Researcher: The target is the RloB domain-containing protein from Puniceicoccales.
Target sequence: MSRSNPFNQKTRQIQHTTLIVVEGDTELALVKYLRALCGRNCGTRVSPENAHGGSGDVVLEMAIKLGKDFDARACIYDMDRAPKLKKHIRKAKQLGIHEIKSTPCIEALLLEILGEKVPASTDDCKRAMQRILGEDSLTEIPTFEKYFPKELIERRKSEVPQLDVLMGLINRNSKK
Starting binder: DHRAFFRALIRQFRRLRRDYRKLRRALRNGNYEGYYGMDEGDMEDEKDQYELQLRANRRAIREYLAAQ

A model of the two together, with the target as the first chain:
């Protein structure tokens, strides 16, 4: 029996796939950064889907409609924006879509990770983050690495519930 | 509503296709600038993720059109 290579590693081997729909560029960069921290042995292939400033209803609807092709699905969206989400939230819950809710906004989650005071309003959260970032923008992985180094992320995940949930979606092998 | 969501799907498909094509060129040319922390294997994995996303987007667009 002559086969070309019995140790050939097939790229089509079954991989667990996870869709994470995000509202904008900051959340996209966060997911990509956390995926990079995990490295190659995450136990799932994470596909971040950017809604490009779409509202929470667009994010949820994308997870509902696009997520059929994925083994797991999640969405990251801000809570400051809409009582209009009830119907989509019900549907997402029925489908087992994981929700990473930022109250009031993503900047609040980021401040919580940093151990900073988290203001109640969206505007104050954004101003507080901007003071920390100065001229930098959290739209690229190197900027995330500067302000949210791996050691900080690892220390804070057990203390910040939404980060813990998100890290668990990205790194299926870290549940110990 | 439905029309707004469909327009969002079309925009998203175009963005994904653009980014996918950019990644394919980077892989062909061996230029990893802008792909922080990724080696060639990581970029091949990312290409596969774009292909999954494009497939899902195309299917969702077809389903919307078929429902019209």
Everything here is computed, not measured: each change in binding reflects how a structure prediction model rates that mutant's interface. Take L52W first. L52 sits in the binder's helix 2, against the target's F70. Would L52W be a gain or a loss for binding to the target?

Modeller: A loss, by the prediction, and a plain one. W52 still rests on target F70 and now reaches D69 too. But two neighbours in the same helix let go: binder N57 leaves target L66, and binder R59 drops its hydrogen bond to the backbone of K65. The larger ring system may be pushing the helix slightly out of place. The starting design stays the incumbent.

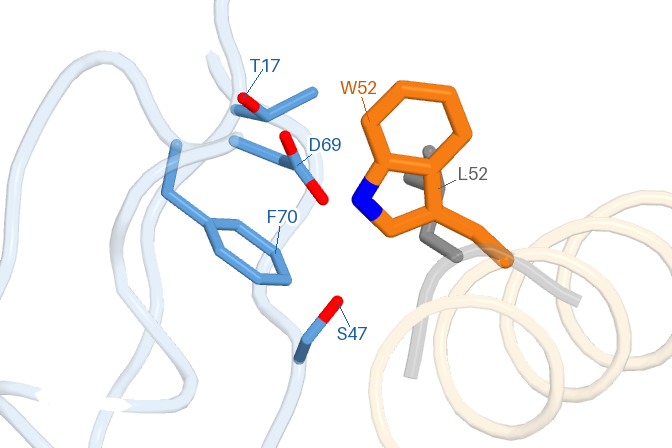
The L52W swap, with the old side chain in gray, the new one in orange and target residues T17, S47, D69 and F70 in blue. Throughout, dashed lines are the polar contacts of just the one model drawn; the text counts only contacts that most of the models share.

Researcher: Next is a double mutant in helix 1, Q12Y/R15P. Q12 hydrogen-bonds to target E49, H52 and the backbone of N50, and lies against E49 and M62. R15 lies against target H52. Does the pair hurt or help the binder's binding to the target?

Modeller: It hurts, with a large predicted drop. The model no longer settles on a reliable placement for the binder, so there are no new contacts to read. Proline generally disrupts a helix, and tyrosine is much bulkier than glutamine, so either swap could be responsible. Tested together, they can't be separated. The incumbent is unchanged.

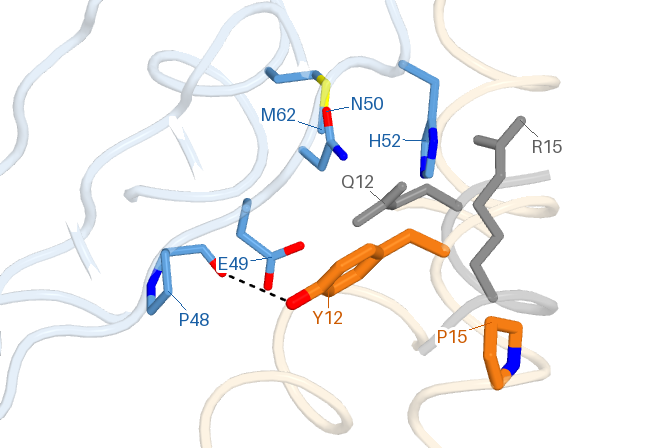
The Q12Y/R15P swaps in helix 1, beside target residues P48, E49, N50, H52 and M62.

Researcher: R11K is a milder swap, one positive side chain for another. R11 is also in helix 1, but has no steady contact with the target. Does R11K weaken or strengthen binding to the target?

Modeller: Strengthens, according to the prediction, and clearly. K11 now lies against target H52, and in helix 2 binder L52 picks up a contact with target T17. The charge is the same as before, so the new contacts are the likelier source of the gain, though that is an inference. R11K is carried forward, and this mutant is the new incumbent.

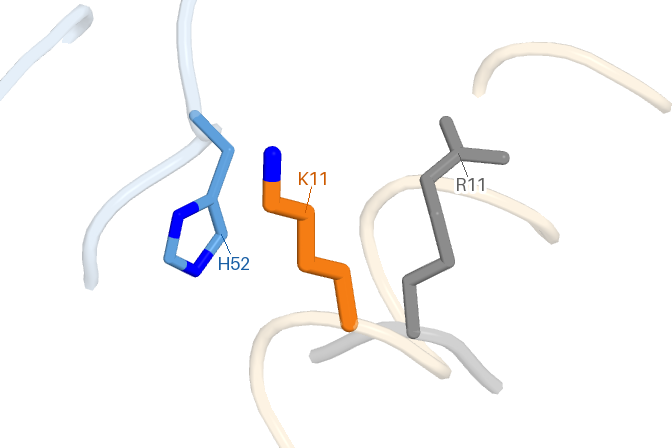
The R11K swap, beside target residue H52.

Researcher: On that background, consider Q49M in helix 2. Q49 hydrogen-bonds to target R35 and lies against R45 and S47. Would Q49M be a gain or a loss for binding to the target?

Modeller: Neither one; the predicted binding is about level. M49 keeps its contacts with target R45 and S47 and adds T17, but it can't replace the hydrogen bond to R35. A lost polar contact and a gained nonpolar one may roughly cancel. The swap isn't kept, and Q49 stays.

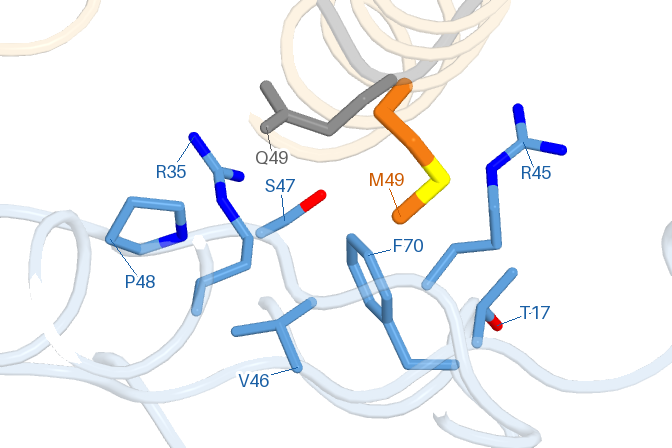
The Q49M swap, beside target residues T17, R35, R45, V46, S47, P48 and F70.

Researcher: Now F5R, near the start of helix 1. F5 lies across target E61, M62 and K65. Does F5R hurt or help the binder's binding to the target?

Modeller: It hurts, and the expected loss is large: the binder has no dependable position on the target any more. Arginine could in principle pair with target E61, but it also brings a positive charge near K65 and gives up the aromatic ring that covered M62. That exchange probably costs more than it returns. The incumbent keeps F5.

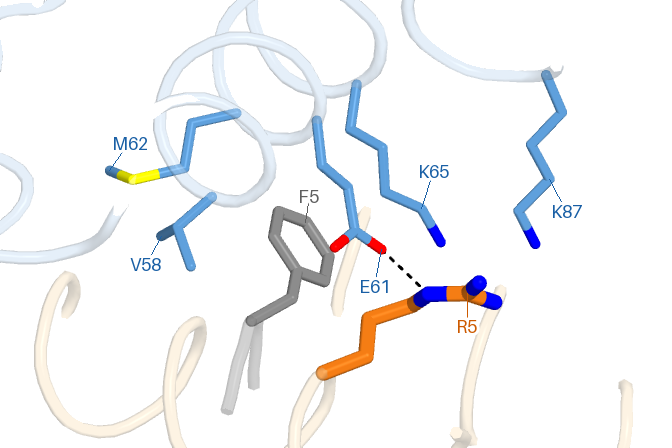
The F5R swap, beside target residues V58, E61, M62, K65 and K87.

Researcher: Two swaps in helix 2 come together next, D42F/Q49Y. D42 forms a salt bridge with target R40. Q49 has the contacts already described, with R35, R45 and S47. Does this mutant weaken or strengthen binding to the target?

Modeller: Weakens, and severely, in the model's estimate. Again the binder can't be placed with any certainty. D42F removes a negative charge that faces arginine, which is a plausible cause. Q49Y adds a bulky ring, which is another. The pair doesn't show which matters more, and neither swap is kept.

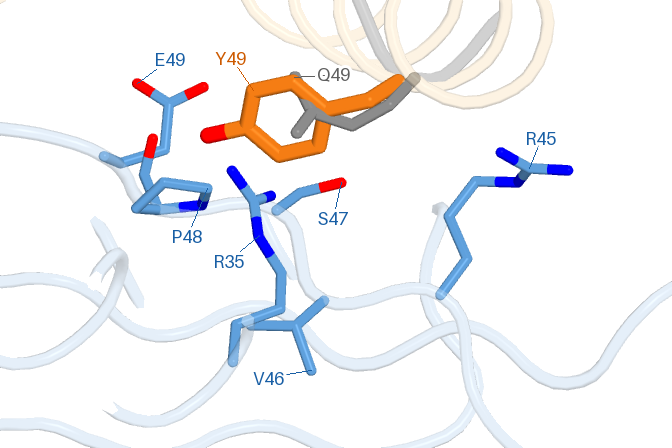
The Q49Y swap from the D42F/Q49Y mutant, laid onto the incumbent's pose, beside target residues R35, R45, V46, S47, P48 and E49.

Researcher: Back in helix 1, L9 lies against target L66, one nonpolar side chain on another. Would L9G be a gain or a loss for binding to the target?

Modeller: A loss, and a large one as predicted. G9 has no steady contact with the target. Binder Q49 gains a hydrogen bond to the backbone of V46, which evidently doesn't make up for it. Glycine takes away the nonpolar side chain and also makes a helix more flexible, and either effect could contribute. L9 remains in the incumbent.

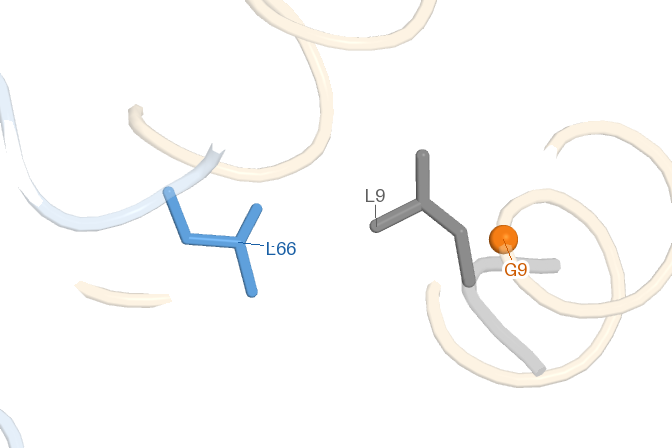
The L9G swap, beside target residue L66.

Researcher: Its neighbour A8 makes only slight contact with target A51, H52, V58 and M62. Does A8L, a larger nonpolar side chain, hurt or help the binder's binding to the target?

Modeller: Neither, by the prediction. L8 settles against target M62, and the contacts around it reshuffle. Binder Q12 gains a hydrogen bond to the backbone of N50, R15 gains one to H52, and D48 meets R45. In exchange, L9 leaves L66, K11 leaves H52, and Q12 no longer lies against N50. The added bulk seems to buy one contact at the expense of others. The incumbent stands, with A8.

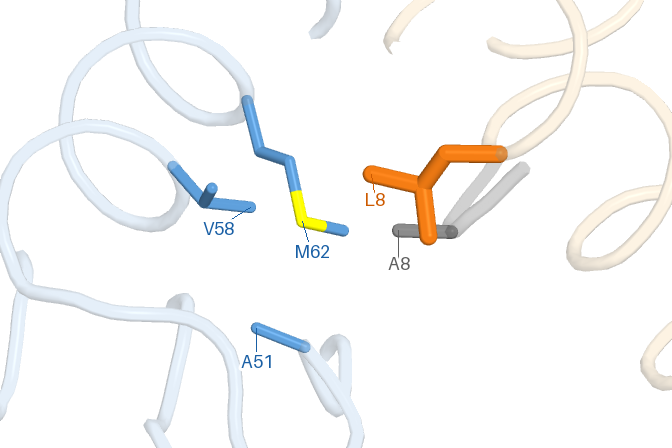
The A8L swap, beside target residues A51, V58 and M62.

Researcher: Position 52 again, now with L52H. In the incumbent, L52 touches target T17 and F70. Does L52H weaken or strengthen binding to the target?

Modeller: Strengthens, with a clear predicted gain. The binder's H52 keeps T17 and F70, adds D69, and hydrogen-bonds to D69's backbone. Around target R40 the acids trade places: binder D45 and E46 now form salt bridges with it, while D39 and D42 lose theirs, D42 keeping only a looser contact. Histidine is both aromatic and polar, which may suit a spot with a phenylalanine beside an exposed backbone. L52H joins R11K in the new incumbent.

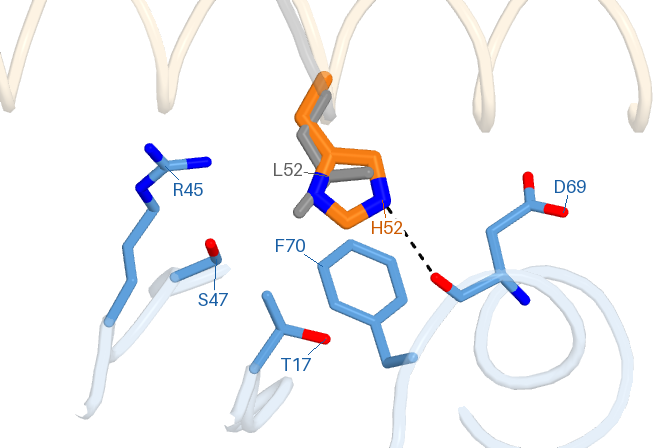
The L52H swap, beside target residues T17, R45, S47, D69 and F70.

Researcher: K11 now lies against the target's own H52. K11D reverses its charge. Would K11D be a gain or a loss for binding to the target?

Modeller: A loss is predicted, plain but not drastic. D11 has no steady contact with the target. Nearby, binder Q12 gains a hydrogen bond to E49 and R15 gains one to H52, while Q12 no longer lies against H52. Aspartate is shorter than lysine and oppositely charged, so it probably can't do the same job. K11 stays in the incumbent.

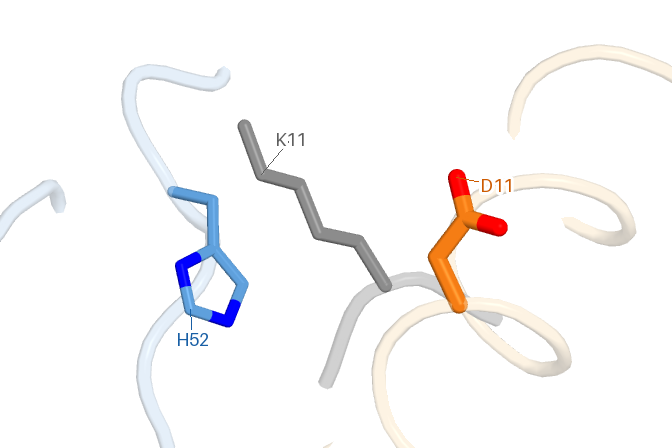
The K11D swap, beside target residue H52.

Researcher: Q12 lies against target E49, N50 and H52 and hydrogen-bonds to H52. Does Q12R hurt or help the binder's binding to the target?

Modeller: It hurts, by a wide margin in the prediction, and the binder loses any trustworthy placement. Charge alone wouldn't suggest this, since target E49 is negative. Arginine's extra length may be what the site can't take, but with no reliable pose, that stays a guess. The incumbent keeps Q12.

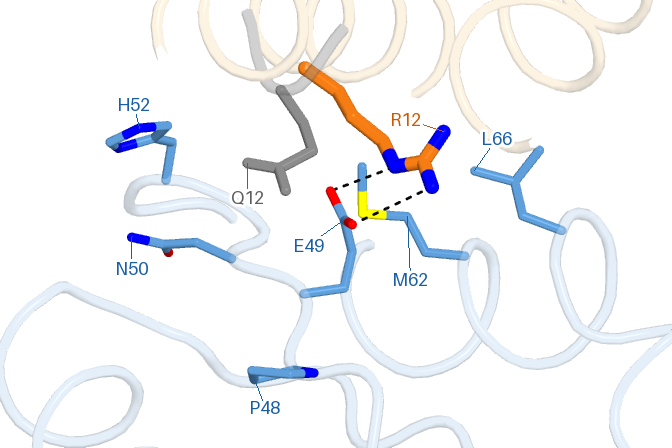
The Q12R swap, beside target residues P48, E49, N50, H52, M62 and L66.

Researcher: Another pair, F5Y/E46R. F5 covers target E61, M62 and K65. E46, in helix 2, forms salt bridges with target R35 and R40. Does the pair weaken or strengthen binding to the target?

Modeller: Strengthens, and plainly, if the prediction holds. Y5 keeps all three of F5's contacts. R46 gives up both salt bridges and ends up near target R35, a like charge, which looks unfavorable on paper. Elsewhere, binder D39 and D42 regain their salt bridges with R40 as D45 loses its own, and Q49 gains a hydrogen bond to S47. The contacts don't fully explain the gain, and the pair doesn't show which swap earns it. Both are carried forward in the new incumbent.

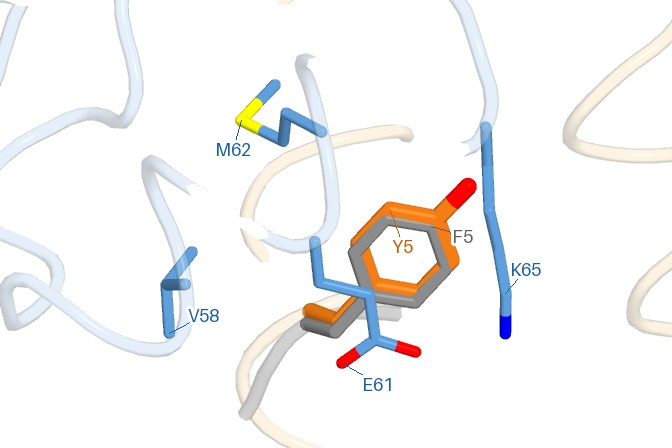
The F5Y swap from the F5Y/E46R mutant, beside target residues V58, E61, M62 and K65.

Researcher: Next is A8S/E63V. A8 touches target A51, and E63, far along helix 2, forms a salt bridge with target K68. Would this mutant be a gain or a loss for binding to the target?

Modeller: A loss, and a large one in the prediction, with no reliable pose to inspect. Serine for alanine is a small change, while valine removes the negative charge facing K68. That makes E63V the likelier suspect, but this mutant alone can't settle it. The incumbent is unchanged.

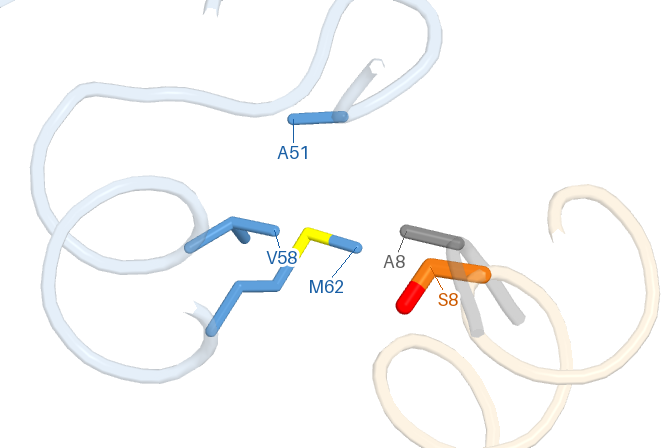
The A8S swap from the A8S/E63V mutant, laid onto the incumbent's pose, beside target residues A51, V58 and M62.

Researcher: Then take position 63 by itself, with E63F. The salt bridge to target K68 is again what's at stake. Does E63F hurt or help the binder's binding to the target?

Modeller: It hurts, with another large predicted drop and no settled pose. Phenylalanine can't pair with lysine's charge, and it is bulky as well. This isolates position 63 as sensitive, which fits the previous result without proving that E63V caused it. E63 stays.

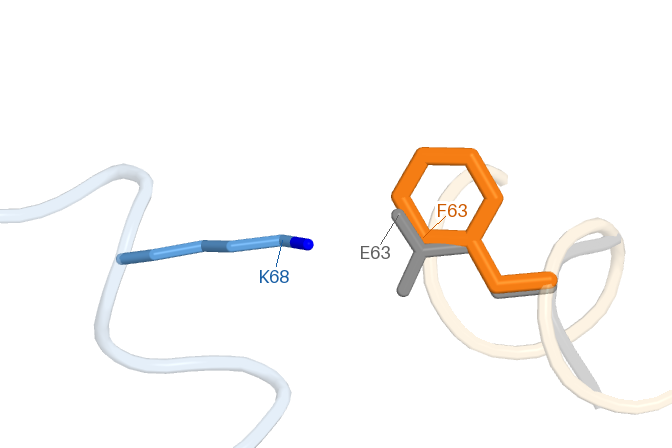
The E63F swap, laid onto the incumbent's pose, beside target residue K68.

Researcher: Position 12 once more, going smaller with Q12S. Q12 lies against target E49, N50 and H52, and hydrogen-bonds to H52 through both its side chain and its backbone. Does Q12S weaken or strengthen binding to the target?

Modeller: Neither; it's predicted to hold steady. S12 forms a hydrogen bond to E49, and the backbone bond to H52 survives. The wider contact of glutamine is gone. A small, neutral, polar side chain seems to be enough here. The swap isn't adopted, so Q12 stays in the incumbent.

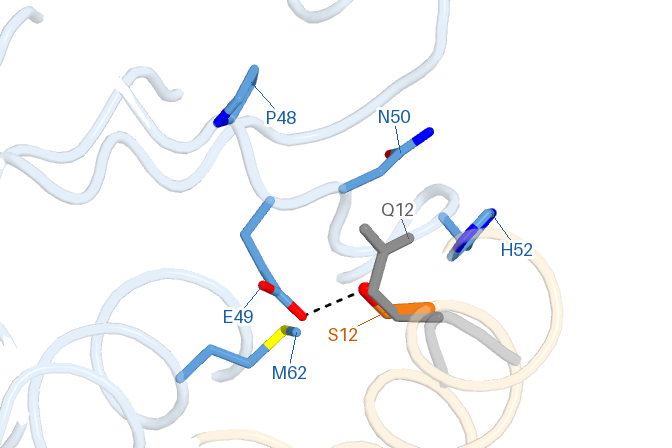
The Q12S swap, beside target residues P48, E49, N50, H52 and M62.

Researcher: Y5F/D39N reverts position 5 and alters the loop between the helices. Y5 covers target E61, M62 and K65, and D39 forms a salt bridge with target R40. Would the pair be a gain or a loss for binding to the target?

Modeller: Neither one, as computed. F5 holds the same three target residues as Y5. N39 has lost the charge and makes only faint contact with R40. Binder D42 also faces that arginine, which may soften the loss. Two small opposite effects could be hiding in the pair, so neither swap can be called neutral by itself. The incumbent keeps Y5 and D39.

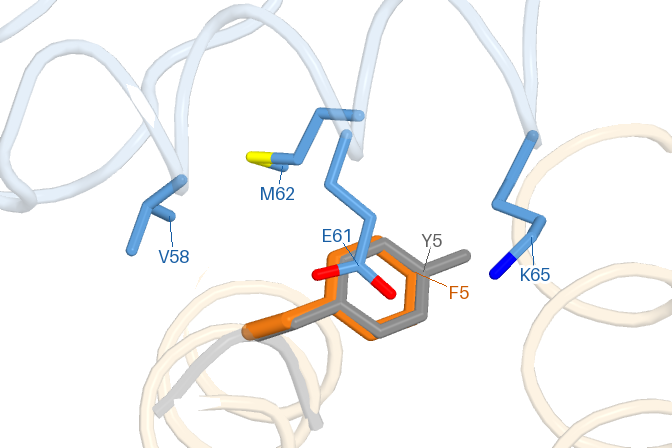
The Y5F swap from the Y5F/D39N mutant, beside target residues V58, E61, M62 and K65.

Researcher: R15 lies against target H52. Does R15F hurt or help the binder's binding to the target?

Modeller: Neither, in the model's view. F15 lies against the same histidine. An aromatic ring can plausibly cover that residue about as well as arginine does, and the positive charge doesn't appear essential. R15 stays in the incumbent.

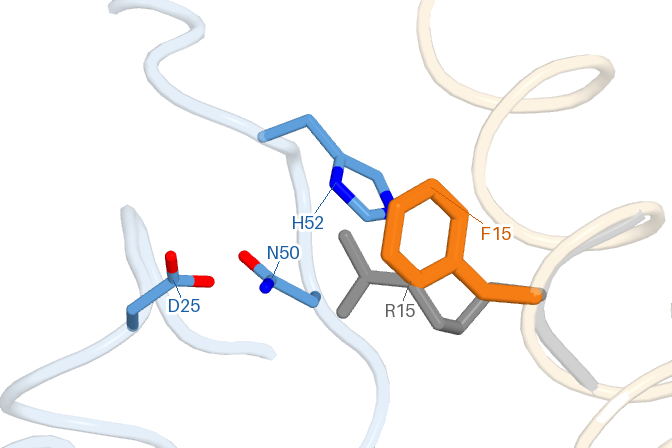
The R15F swap, beside target residues D25, N50 and H52.

Researcher: And D42E, one acid for another, where D42 forms its salt bridge with target R40. Does D42E weaken or strengthen binding to the target?

Modeller: Neither; the predicted binding is steady. E42 keeps the salt bridge and also lies against R40. The negative charge is preserved, and the slightly longer side chain seems to make little difference. The incumbent keeps D42.

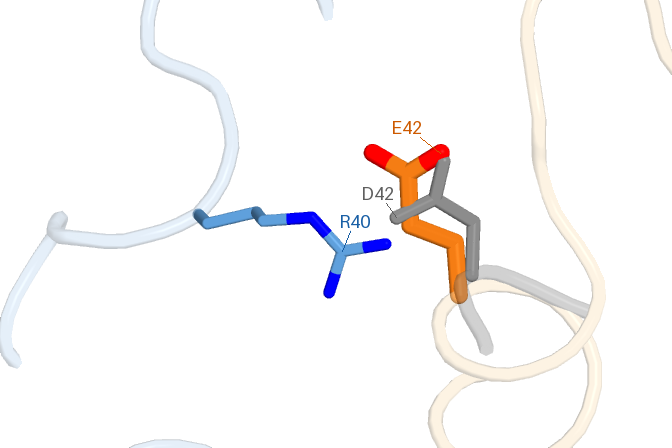
The D42E swap, beside target residue R40.

Researcher: So which design stands as the overall best?

Modeller: The one carrying F5Y, R11K, E46R and L52H. It is predicted to bind far better than the starting design, though whether it binds in reality is unknown.
Final binder: DHRAYFRALIKQFRRLRRDYRKLRRALRNGNYEGYYGMDEGDMEDRKDQYEHQLRANRRAIREYLAAQ

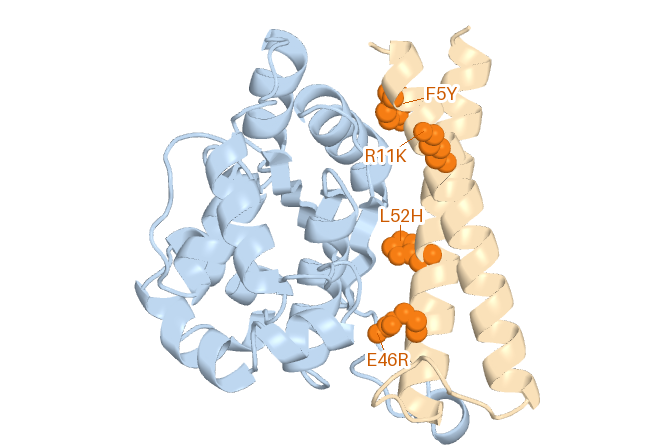
The whole final complex, with the target in pale blue, the binder in pale orange and the side chains that differ from the start as orange spheres.

Researcher: What does this target want from a binder?

Modeller: In helix 1, the predictions favor an aromatic side chain at position 5, over target E61, M62 and K65. Phenylalanine and tyrosine both hold that patch; arginine fails. Position 9 wants a nonpolar side chain near target L66, and glycine is a poor choice. Position 11 favors lysine over arginine, and aspartate is worse than lysine. Position 12 accepts glutamine or serine, small to medium and neutral, but not arginine. Position 15 takes arginine or phenylalanine against target H52. Tyrosine at 12 with proline at 15 fails, with the blame unassigned.

Researcher: And the loop and helix 2?

Modeller: Target R40 favors acids nearby. At position 42, aspartate and glutamate serve equally, while phenylalanine appears only in a failing pair. The charge at 39 may be dispensable, since D39N is tolerated alongside Y5F. An acid at 46 isn't required either, because E46R is part of a winning pair, for reasons the contacts leave open. Position 49 tolerates glutamine or methionine; tyrosine there is doubtful. Position 52 favors histidine, which combines ring contact with a hydrogen bond, over leucine, and tryptophan is worse than leucine. Position 63 should stay glutamate, facing target K68: phenylalanine fails alone, and valine fails in company.

Researcher: Is there a general rule in that?

Modeller: Keep acids facing the target's arginines and lysines where swaps show they matter, keep nonpolar or aromatic cover on its greasy patches, and be wary of added bulk in the middle of the interface. Binder Q53, N57 and R59 also make several predicted contacts, but no swap tests them, so their importance remains an open question.